The starting design is a nanobody against L-rhamnose mutarotase from the Terrabacteria group.

Target: MTRVCFQLRIDPDRLDEYRHRHAAVWPEMLRELEASGRRNYSLFLRPDGLLIGYYETDSATASDAHLAQSRVAAIWEEYMADLFVGRSGRADQAAITLEEVFHLEDQLAELDQHHPHAGTTPPLDDSDPNEGER

Starting nanobody: QVQLVESGGGLVQVGGSLRLSCVVSGSVSFGNSMGWYRQAPGKRREMVADINVRLGTFYAGSVKGRFTISRDNAKKTSYLQMNNVKPEDTGVYYCRLFSDTSYWGQGTQVTVSS

A model of the two together, with the target as the first chain:
């Protein structure tokens, strides 16, 4: 499982239009995103037009290939094309992938691997010298 | 084979109302989104209103509160109700259907006169 984060720029004069078109995305496009293997997919929009996208997938390469061949995705991109700064006609190719620098559960799992078995069979020190006075 | 036919254009006085219709014919799903666009002389074609299959609507700022888009899925028809029209609303109005591909109508002229 891979976490993907990316950014795009939306024309800041057209943010309300962007919001409206994403408030009720076409059912065919929703199903196509699911079929491409993208899960937990969210888009976040700053007031100045910076868009941050996040999703999880088993293969970003396979997901990208699926959407690149999708007729539904192509029509969606045509529908959205005029809302992006620097217009390329393919918004997904203008996206900048961001580097993951922290993931909490990965680091917690690493701690468990470095401290295995501490709670299952404690080395017994029931004669704990510090405990005897209380 | 697939045709989008606009009707209802014509001459309208400032402050008046006009209702445009777009009928979709042919072997095509009545789409994911249906939009109305306009082109004034010397300007680029711009989206005026859009309505999607989930009935989400969008309006350009210049027409918000004055125009209303609707769709009748059974009749494969989109409507644009234009109220309180202004001279800057003059132009050719096109409907657009986003379905298996993008389709355009031929356009209908709207002229707002003082």
């Amino acid at each position: 499982m891979t976490r993907v984060c990316f950014q795009l720029r939306i024309d800041p004069d057209r943010l309300d239009e962007y919001r409206h078109r994403h408030a009720a995305v076409w059912p065919e496009m929703l199903r196509e995103l699911e079929a491409s293997g993208r899960r937990n997919y969210s888009l976040f929009l700053r007031p100045d037009g910076l868009l941050i996208g996040y999703y999880e997938t088993d293969s970003a390469t396979a997901s990208d290939a699926h959407l690149a061949q999708s007729r539904v995705a192509a029509i969606w991109e045509e529908y959205m094309a005029d809302l992006f700064v620097g217009r390329s006609g393919r918004a997904d190719q203008a996206a900048i992938t961001l580097e993951e620098v922290f993931h909490l559960e990965d680091q917690l799992a690493e701690l468990d691997q470095h401290h295995p078995h501490a709670g299952t069979t404690p080395p017994l020190d029931d004669s704990d010298p510090n405990e005897g006075e209380r | 084979q697939v045709q989008l036919v606009e009707s209802g254009g014509g001459l309208v006085q400032v402050g008046g109302s006009l209702r445009l219709s777009c009928v979709v014919s042919g072997s095509v799903s009545f789409g994911n989104s249906m939009g109305w666009y306009r082109q004034a002389p010397g300007k680029r074609r711009e989206m005026v209103a859009d309505i999607n299959v989930r009935l989400g609507t969008f309006y350009a700022g210049s027409v918000k509160g004055r125009f209303t888009i609707s769709r009748d899925n059974a009749k494969k028809t989109s409507y644009l109700q234009m109220n309180n029209v202004k001279p800057e609303d003059t132009g050719v109005y096109y409907c657009r259907l986003f379905s298996d591909t993008s389709y355009w109508g031929q356009g209908t002229q709207v002229t707002v006169s003082s």

Every structure and outcome here is predicted, and none is measured. Numbering is sequential along each chain, with no antibody scheme.

The binder covers two helical stretches of the target and the loop from Ala24 to Trp26. CDR1 meets target Trp26, Glu28 and Tyr79, while CDR2 runs from Asp16 to Pro27 and also reaches Tyr79. In CDR3, Phe98 packs against the target and Arg96 forms a salt bridge with target Glu78. All edits are to the binder.

## Variant 1

Q: Thr101 in CDR3 grazes target Arg71 and Ile75. Would Thr101 to Gly be a step backward?

A: No, a predicted step forward, and it enters the working design. The contacts are unchanged, so the gain may come from backbone freedom.

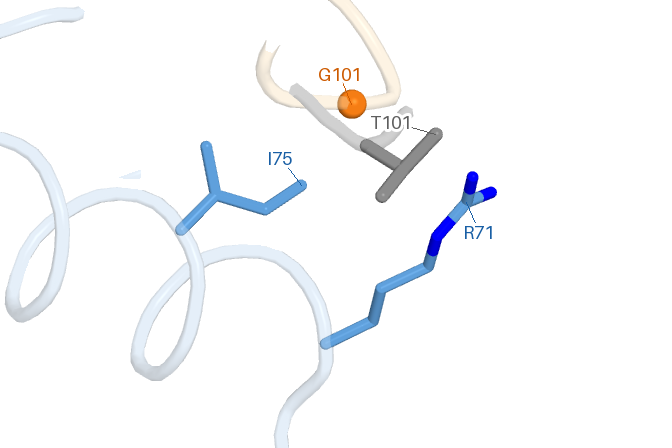
Thr101 to Gly beside Arg71 and Ile75, with the old side chain gray, the new orange and target residues blue. In every panel, a dashed line is a polar contact in that particular model; the text goes by what most predictions agree on, which may be fewer bonds.

## Variant 2

Q: Gly56 grazes target His20, Phe98 packs against Trp26, Ile75 and Tyr79, and Ser102 hydrogen-bonds to Glu78. Would Gly56 to Ser, Phe98 to Tyr and Ser102 to Thr bind better or worse?

A: Far worse, by prediction. The contacts persist and leave the drop unexplained.

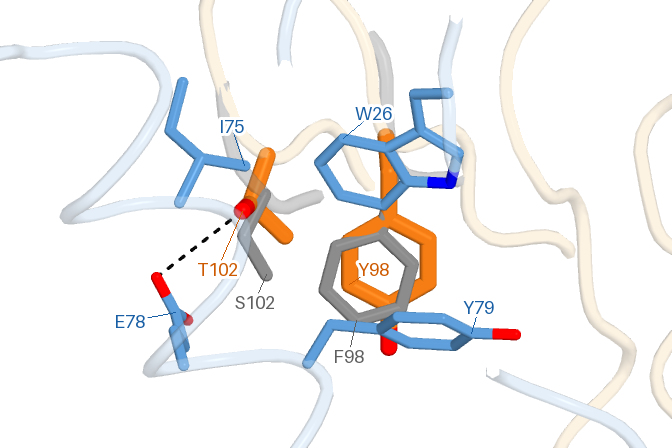
Phe98 to Tyr and Ser102 to Thr near target Trp26, Glu78 and Tyr79.

## Variant 3

Q: Ser33 in CDR1 hydrogen-bonds to target Trp26 and Tyr79, and Phe58 lies against Asp16, Glu17 and His20. Is binding better after Ser33 to Arg, Phe58 to His and Phe98 to Trp, or not?

A: Not. It is predicted to be far worse, with no reliable placement. Arg and Trp may crowd the site.

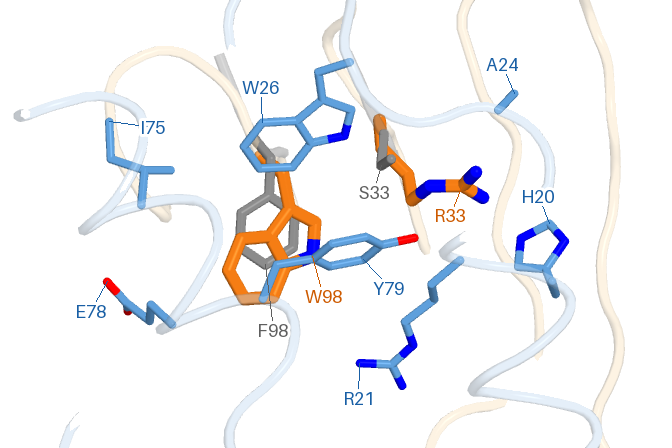
Phe98 to Trp and Ser33 to Arg, overlaid on the earlier pose near target Trp26 and Tyr79.

## Variant 4

Q: Asn32 rests on target Trp26, Phe58 on the His20 helix, and Asp100 makes a backbone hydrogen bond with Arg71. Would Asn32 to His, Phe58 to Tyr and Asp100 to Glu be a step backward?

A: No, more like standing still in the prediction, so none is kept. These similar side chains preserve the contacts, and His32 adds a hydrogen bond to target Glu28.

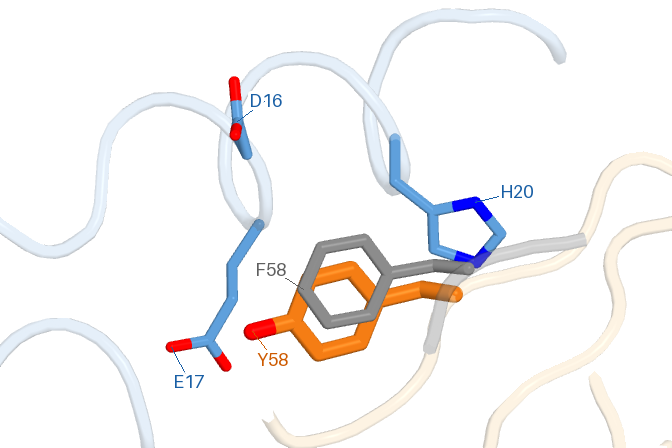
Phe58 to Tyr beside target Asp16, Glu17 and His20.

## Variant 5

Q: Asp50 in CDR2 hydrogen-bonds to target His20 and Tyr79, Phe98 sits against Trp26, and Gly101 skims Arg71. Would Asp50 to Thr, Phe98 to Ile and Gly101 to Gln bind better or worse?

A: Far worse, as modelled, and the pose becomes uncertain. Losing the carboxylate, the ring or the flexibility could each contribute.

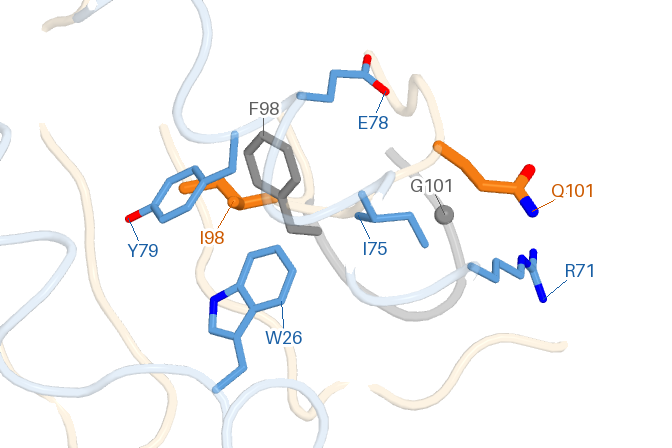
Phe98 to Ile and Gly101 to Gln, overlaid on the earlier pose near target Trp26 and Arg71.

## Variant 6

Q: Phe98 nestles among target Trp26, Ile75 and Tyr79. Is binding better after Phe98 to Met alone, or not?

A: Not. Predicted binding falls sharply, with no dependable pose. Met is hydrophobic too, so this aromatic patch probably suits the particular shape of Phe.

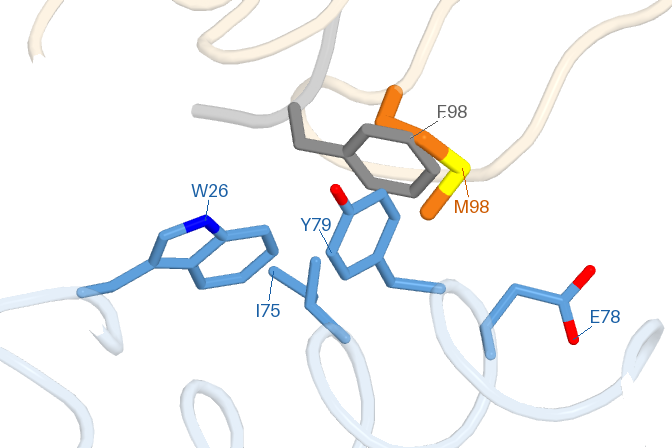
Phe98 to Met among target Trp26, Ile75 and Tyr79.

## Variant 7

Q: Ser33 bonds to target Trp26 and Tyr79, Val53 in CDR2 packs against Ala24 and Pro27, and Thr57 grazes His20. Would Ser33 to Thr, Val53 to Tyr and Thr57 to Ile be a step backward?

A: No, a computed step forward, and all are kept. Tyr53 retains the packing and adds a hydrogen bond to the target's Val25 backbone. That may help offset Thr33 losing the Tyr79 bond, and Asp50 and Asn52 no longer packing against His20.

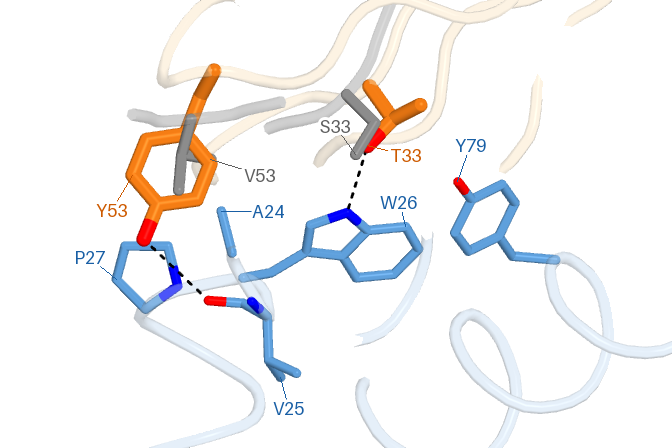
Val53 to Tyr and Ser33 to Thr near target Val25, Trp26 and Pro27.

## Variant 8

Q: Asp100 in CDR3 has its backbone hydrogen bond with target Arg71. Would Asp100 to Glu alone bind better or worse?

A: Neither; the prediction is about the same, and Asp stays. The bond and the charge both remain, so extra length seems unimportant.

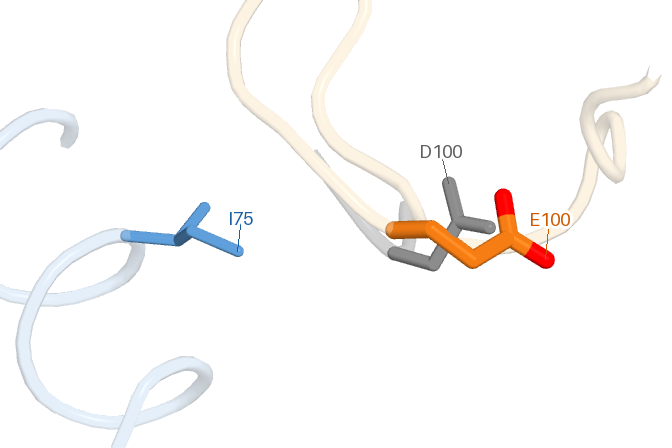
Asp100 to Glu near target Ile75.

## Variant 9

Q: Asn52 in CDR2 lightly touches target His20 and Ala24. Is binding better after Asn52 to Leu, or not?

A: Not. It is modelled as far worse, without a trustworthy pose. Such light contacts hardly explain this; perhaps the polar amide supports the loop's shape.

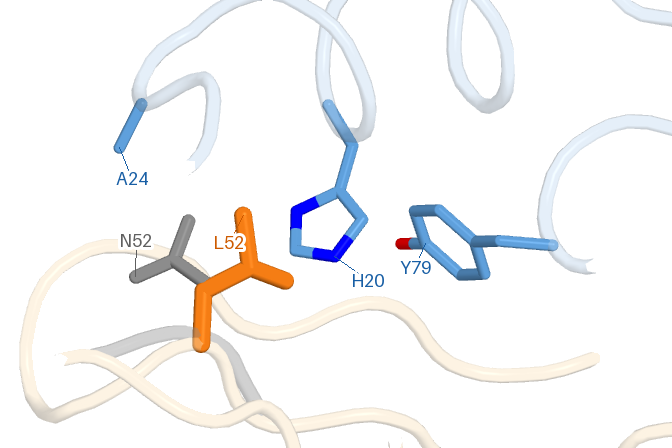
Asn52 to Leu, overlaid on the earlier pose near target His20 and Ala24.

## Variant 10

Q: Phe30 has no lasting target contact, Thr33 meets target Trp26 and Tyr79, and Asp50 bonds to His20 and Tyr79. Would Phe30 to Lys, Thr33 to Trp and Asp50 to Tyr be a step backward?

A: Yes, predicted binding worsens greatly, and no clear pose emerges. Large rings may not fit where small polar groups sat.

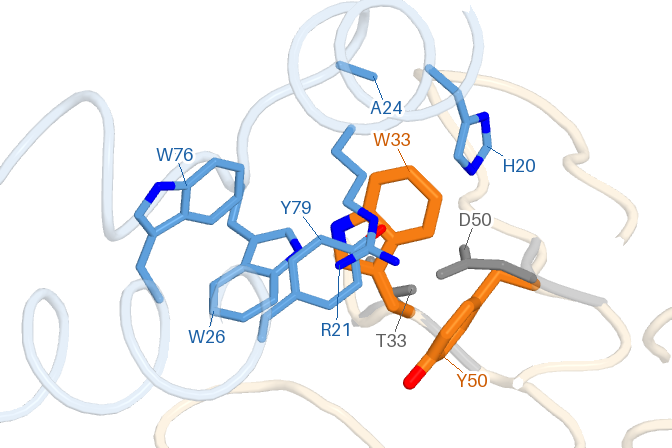
Thr33 to Trp and Asp50 to Tyr, overlaid on the earlier pose near target His20, Trp26 and Tyr79.

## Variant 11

Q: Ser29 brushes target Glu28, Asp50 bridges His20 and Tyr79, and Ile57 brushes His20. Would Ser29 to Asn, Asp50 to Ile and Ile57 to Ala bind better or worse?

A: Far worse, by computation, with the placement in doubt. Ile cannot make Asp50's hydrogen bonds, a plausible but unisolated cause.

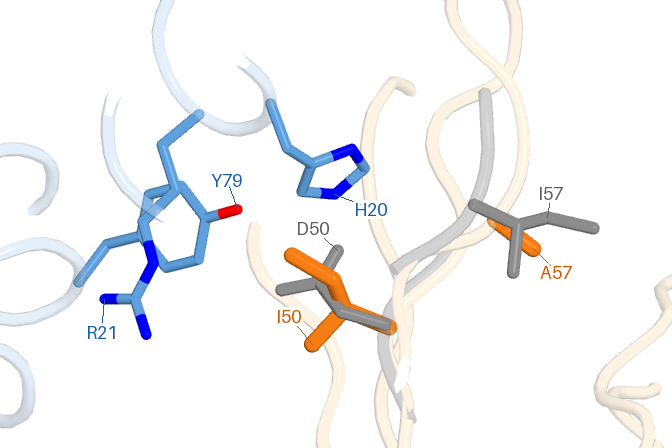
Asp50 to Ile and Ile57 to Ala, overlaid on the earlier pose near target His20 and Tyr79.

## Variant 12

Q: Tyr53 covers target Ala24 and Pro27, Phe58 the His20 helix, and Phe98 Trp26 and Tyr79. Is binding better after Tyr53 to Gln, Phe58 to Trp and Phe98 to Leu, or not?

A: Not. It is predicted to be worse. Leu98 keeps its partners, and Gln53 bonds to the target backbone at Ala24 and Val25 but stops packing. Trp58 loses target Asp16, and Ser102 loses Glu78. The reduced packing may matter.

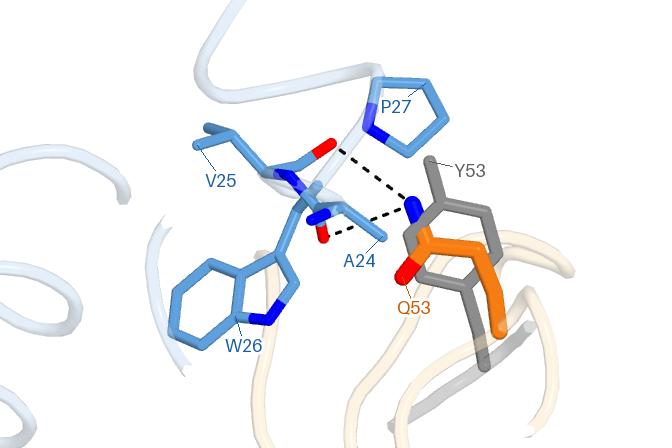
Tyr53 to Gln beside target Ala24, Val25 and Pro27.

## Variant 13

Q: Tyr53 both packs against the target and bonds to its Val25 backbone. Would Tyr53 to Leu alone be a step backward?

A: Yes, modelled binding worsens. Leu keeps only target Pro27, losing Ala24 and the hydrogen bond, which suggests that Tyr earns its place by combining packing with bonding.

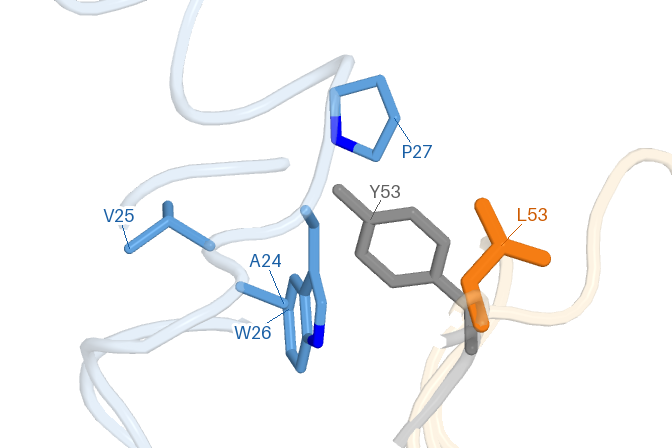
Tyr53 to Leu beside target Ala24, Val25 and Pro27.

## Variant 14

Q: Asp50 bonds to target His20 and Tyr79, Gly101 skims Arg71 and Ile75, and Ser102 bonds to Glu78. Would Asp50 to Asn, Gly101 to Ala and Ser102 to Gln bind better or worse?

A: Far worse, in the prediction, with no settled pose. Asn has Asp's shape, so charge may matter, though the CDR3 edits could be responsible.

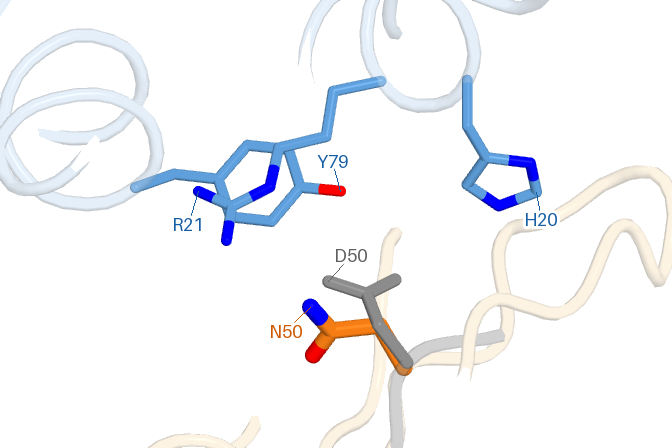
Asp50 to Asn near target His20, Arg21 and Tyr79.

## Variant 15

Q: Phe30 lacks steady target contact, Thr33 bonds to target Trp26, and Ser99 grazes Ile75. Is binding better after Phe30 to Tyr, Thr33 to Asn and Ser99 to Gly, or not?

A: Better, yes, as predicted, and all join the working design. Asn33 bonds to both target Trp26 and Tyr79, Tyr30 brushes Pro27 and Glu28, and Gly99 skims Trp26, Val72 and Ile75. Asp50 and Asn52 pack against target His20 again, suggesting a snugger overall fit.

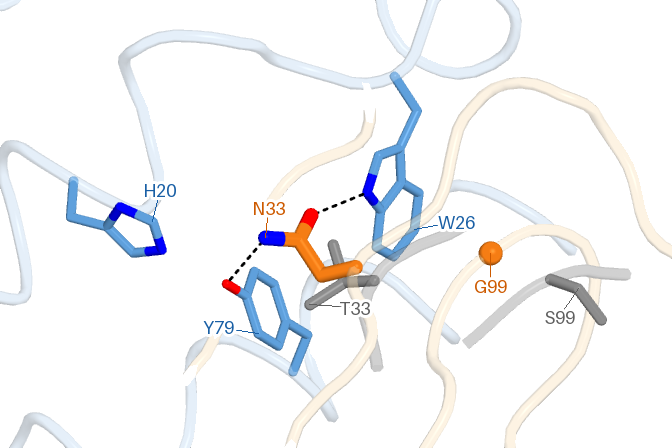
Thr33 to Asn and Ser99 to Gly near target Trp26 and Tyr79.

## Variant 16

Q: Gly31 in CDR1 lightly touches target Trp26, Pro27 and Glu28. Would Gly31 to Gln be a step backward?

A: No, more like standing still by prediction, and Gly stays. Gln packs against target Pro27 while Tyr53 loses its Val25 bond, perhaps an even trade.

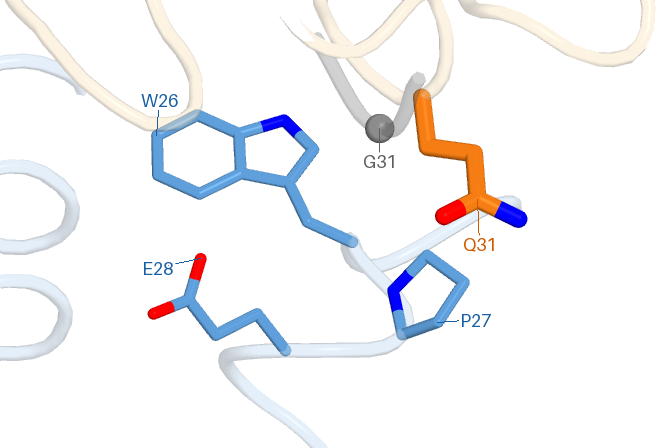
Gly31 to Gln beside target Trp26, Pro27 and Glu28.

## Variant 17

Q: Gly56 and Ile57 graze target His20, and Asp100 has its backbone bond with Arg71. Would Gly56 to Val, Ile57 to Val and Asp100 to Ile bind better or worse?

A: Far worse, as computed. Ile100 keeps the bond and reaches target Glu28, and Tyr53 gains Trp26, but Asn52 stops packing against His20 and Ala24. Replacing Gly56 may distort CDR2, which would also fit variant 2.

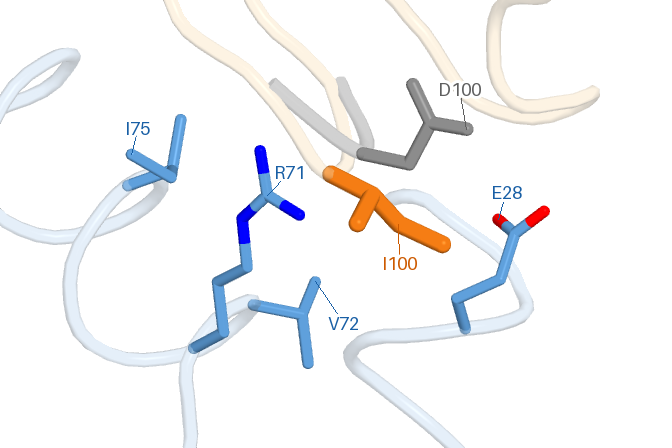
Asp100 to Ile near target Glu28, Arg71 and Ile75.

## Variant 18

Q: Gly31 skims target Trp26 to Glu28, Tyr53 holds Ala24, Val25 and Pro27, and Ile57 grazes His20. Is binding better after Gly31 to Phe, Tyr53 to Thr and Ile57 to Tyr, or not?

A: Not. Predicted binding is far worse. Phe31 and Thr53 make no stable contact, and Tyr57 only grazes. Tyr30 gains target Glu28 and Asn32 gains Trp26 and Glu28, apparently too little to compensate.

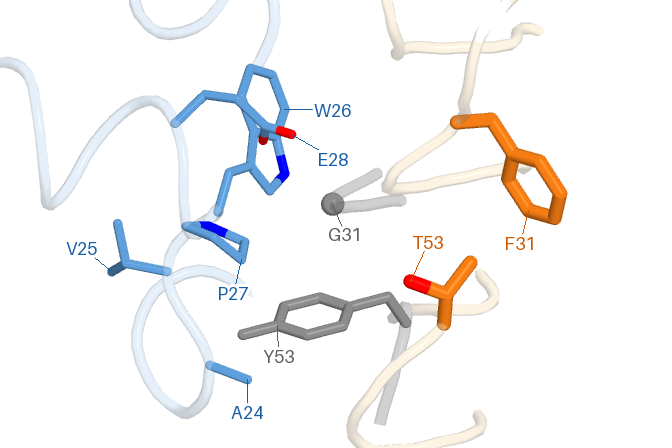
Tyr53 to Thr and Gly31 to Phe near target Ala24, Trp26 and Pro27.

## The final design

Variant 15 is the best overall, with a confidently modelled interface and far better predicted binding than the start. It carries Phe30 to Tyr, Ser33 to Asn, Val53 to Tyr, Thr57 to Ile, Ser99 to Gly and Thr101 to Gly.

Final nanobody: QVQLVESGGGLVQVGGSLRLSCVVSGSVSYGNNMGWYRQAPGKRREMVADINYRLGIFYAGSVKGRFTISRDNAKKTSYLQMNNVKPEDTGVYYCRLFGDGSYWGQGTQVTVSS

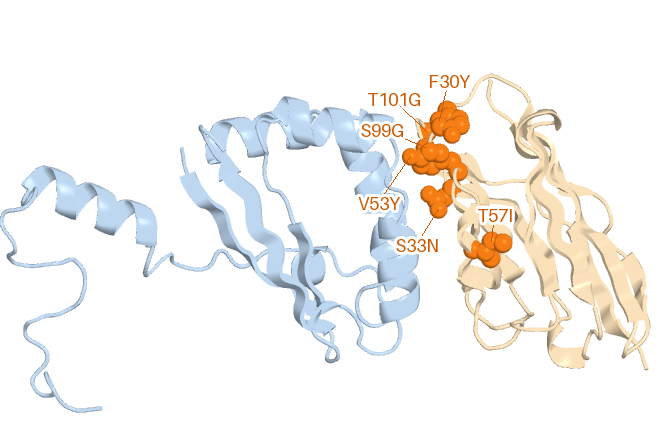
The final complex, with the target pale blue, the binder pale orange and changed side chains as orange spheres.

## What this target wants

The predictions favor Phe98 against target Trp26 and Tyr79, Tyr53 along Ala24 to Pro27, and polar Asn52 beside His20 and Ala24. Single edits support each, as they do Gly at 101.

With less certainty, they favor a small hydrogen-bonding residue at 33 for target Trp26 and Tyr79, Asp50 for His20 and Tyr79, and Gly56. Phe58, or apparently Tyr, covers the target's His20 helix. Arg96 and Ser102 hold target Glu78, and either Asp or Glu serves at 100.

They disfavor Met at 98 and Leu at 52 or 53. Bulk at 33, other replacements at 98 and any change at 50 or 56 also look risky, though these were tried only alongside other edits.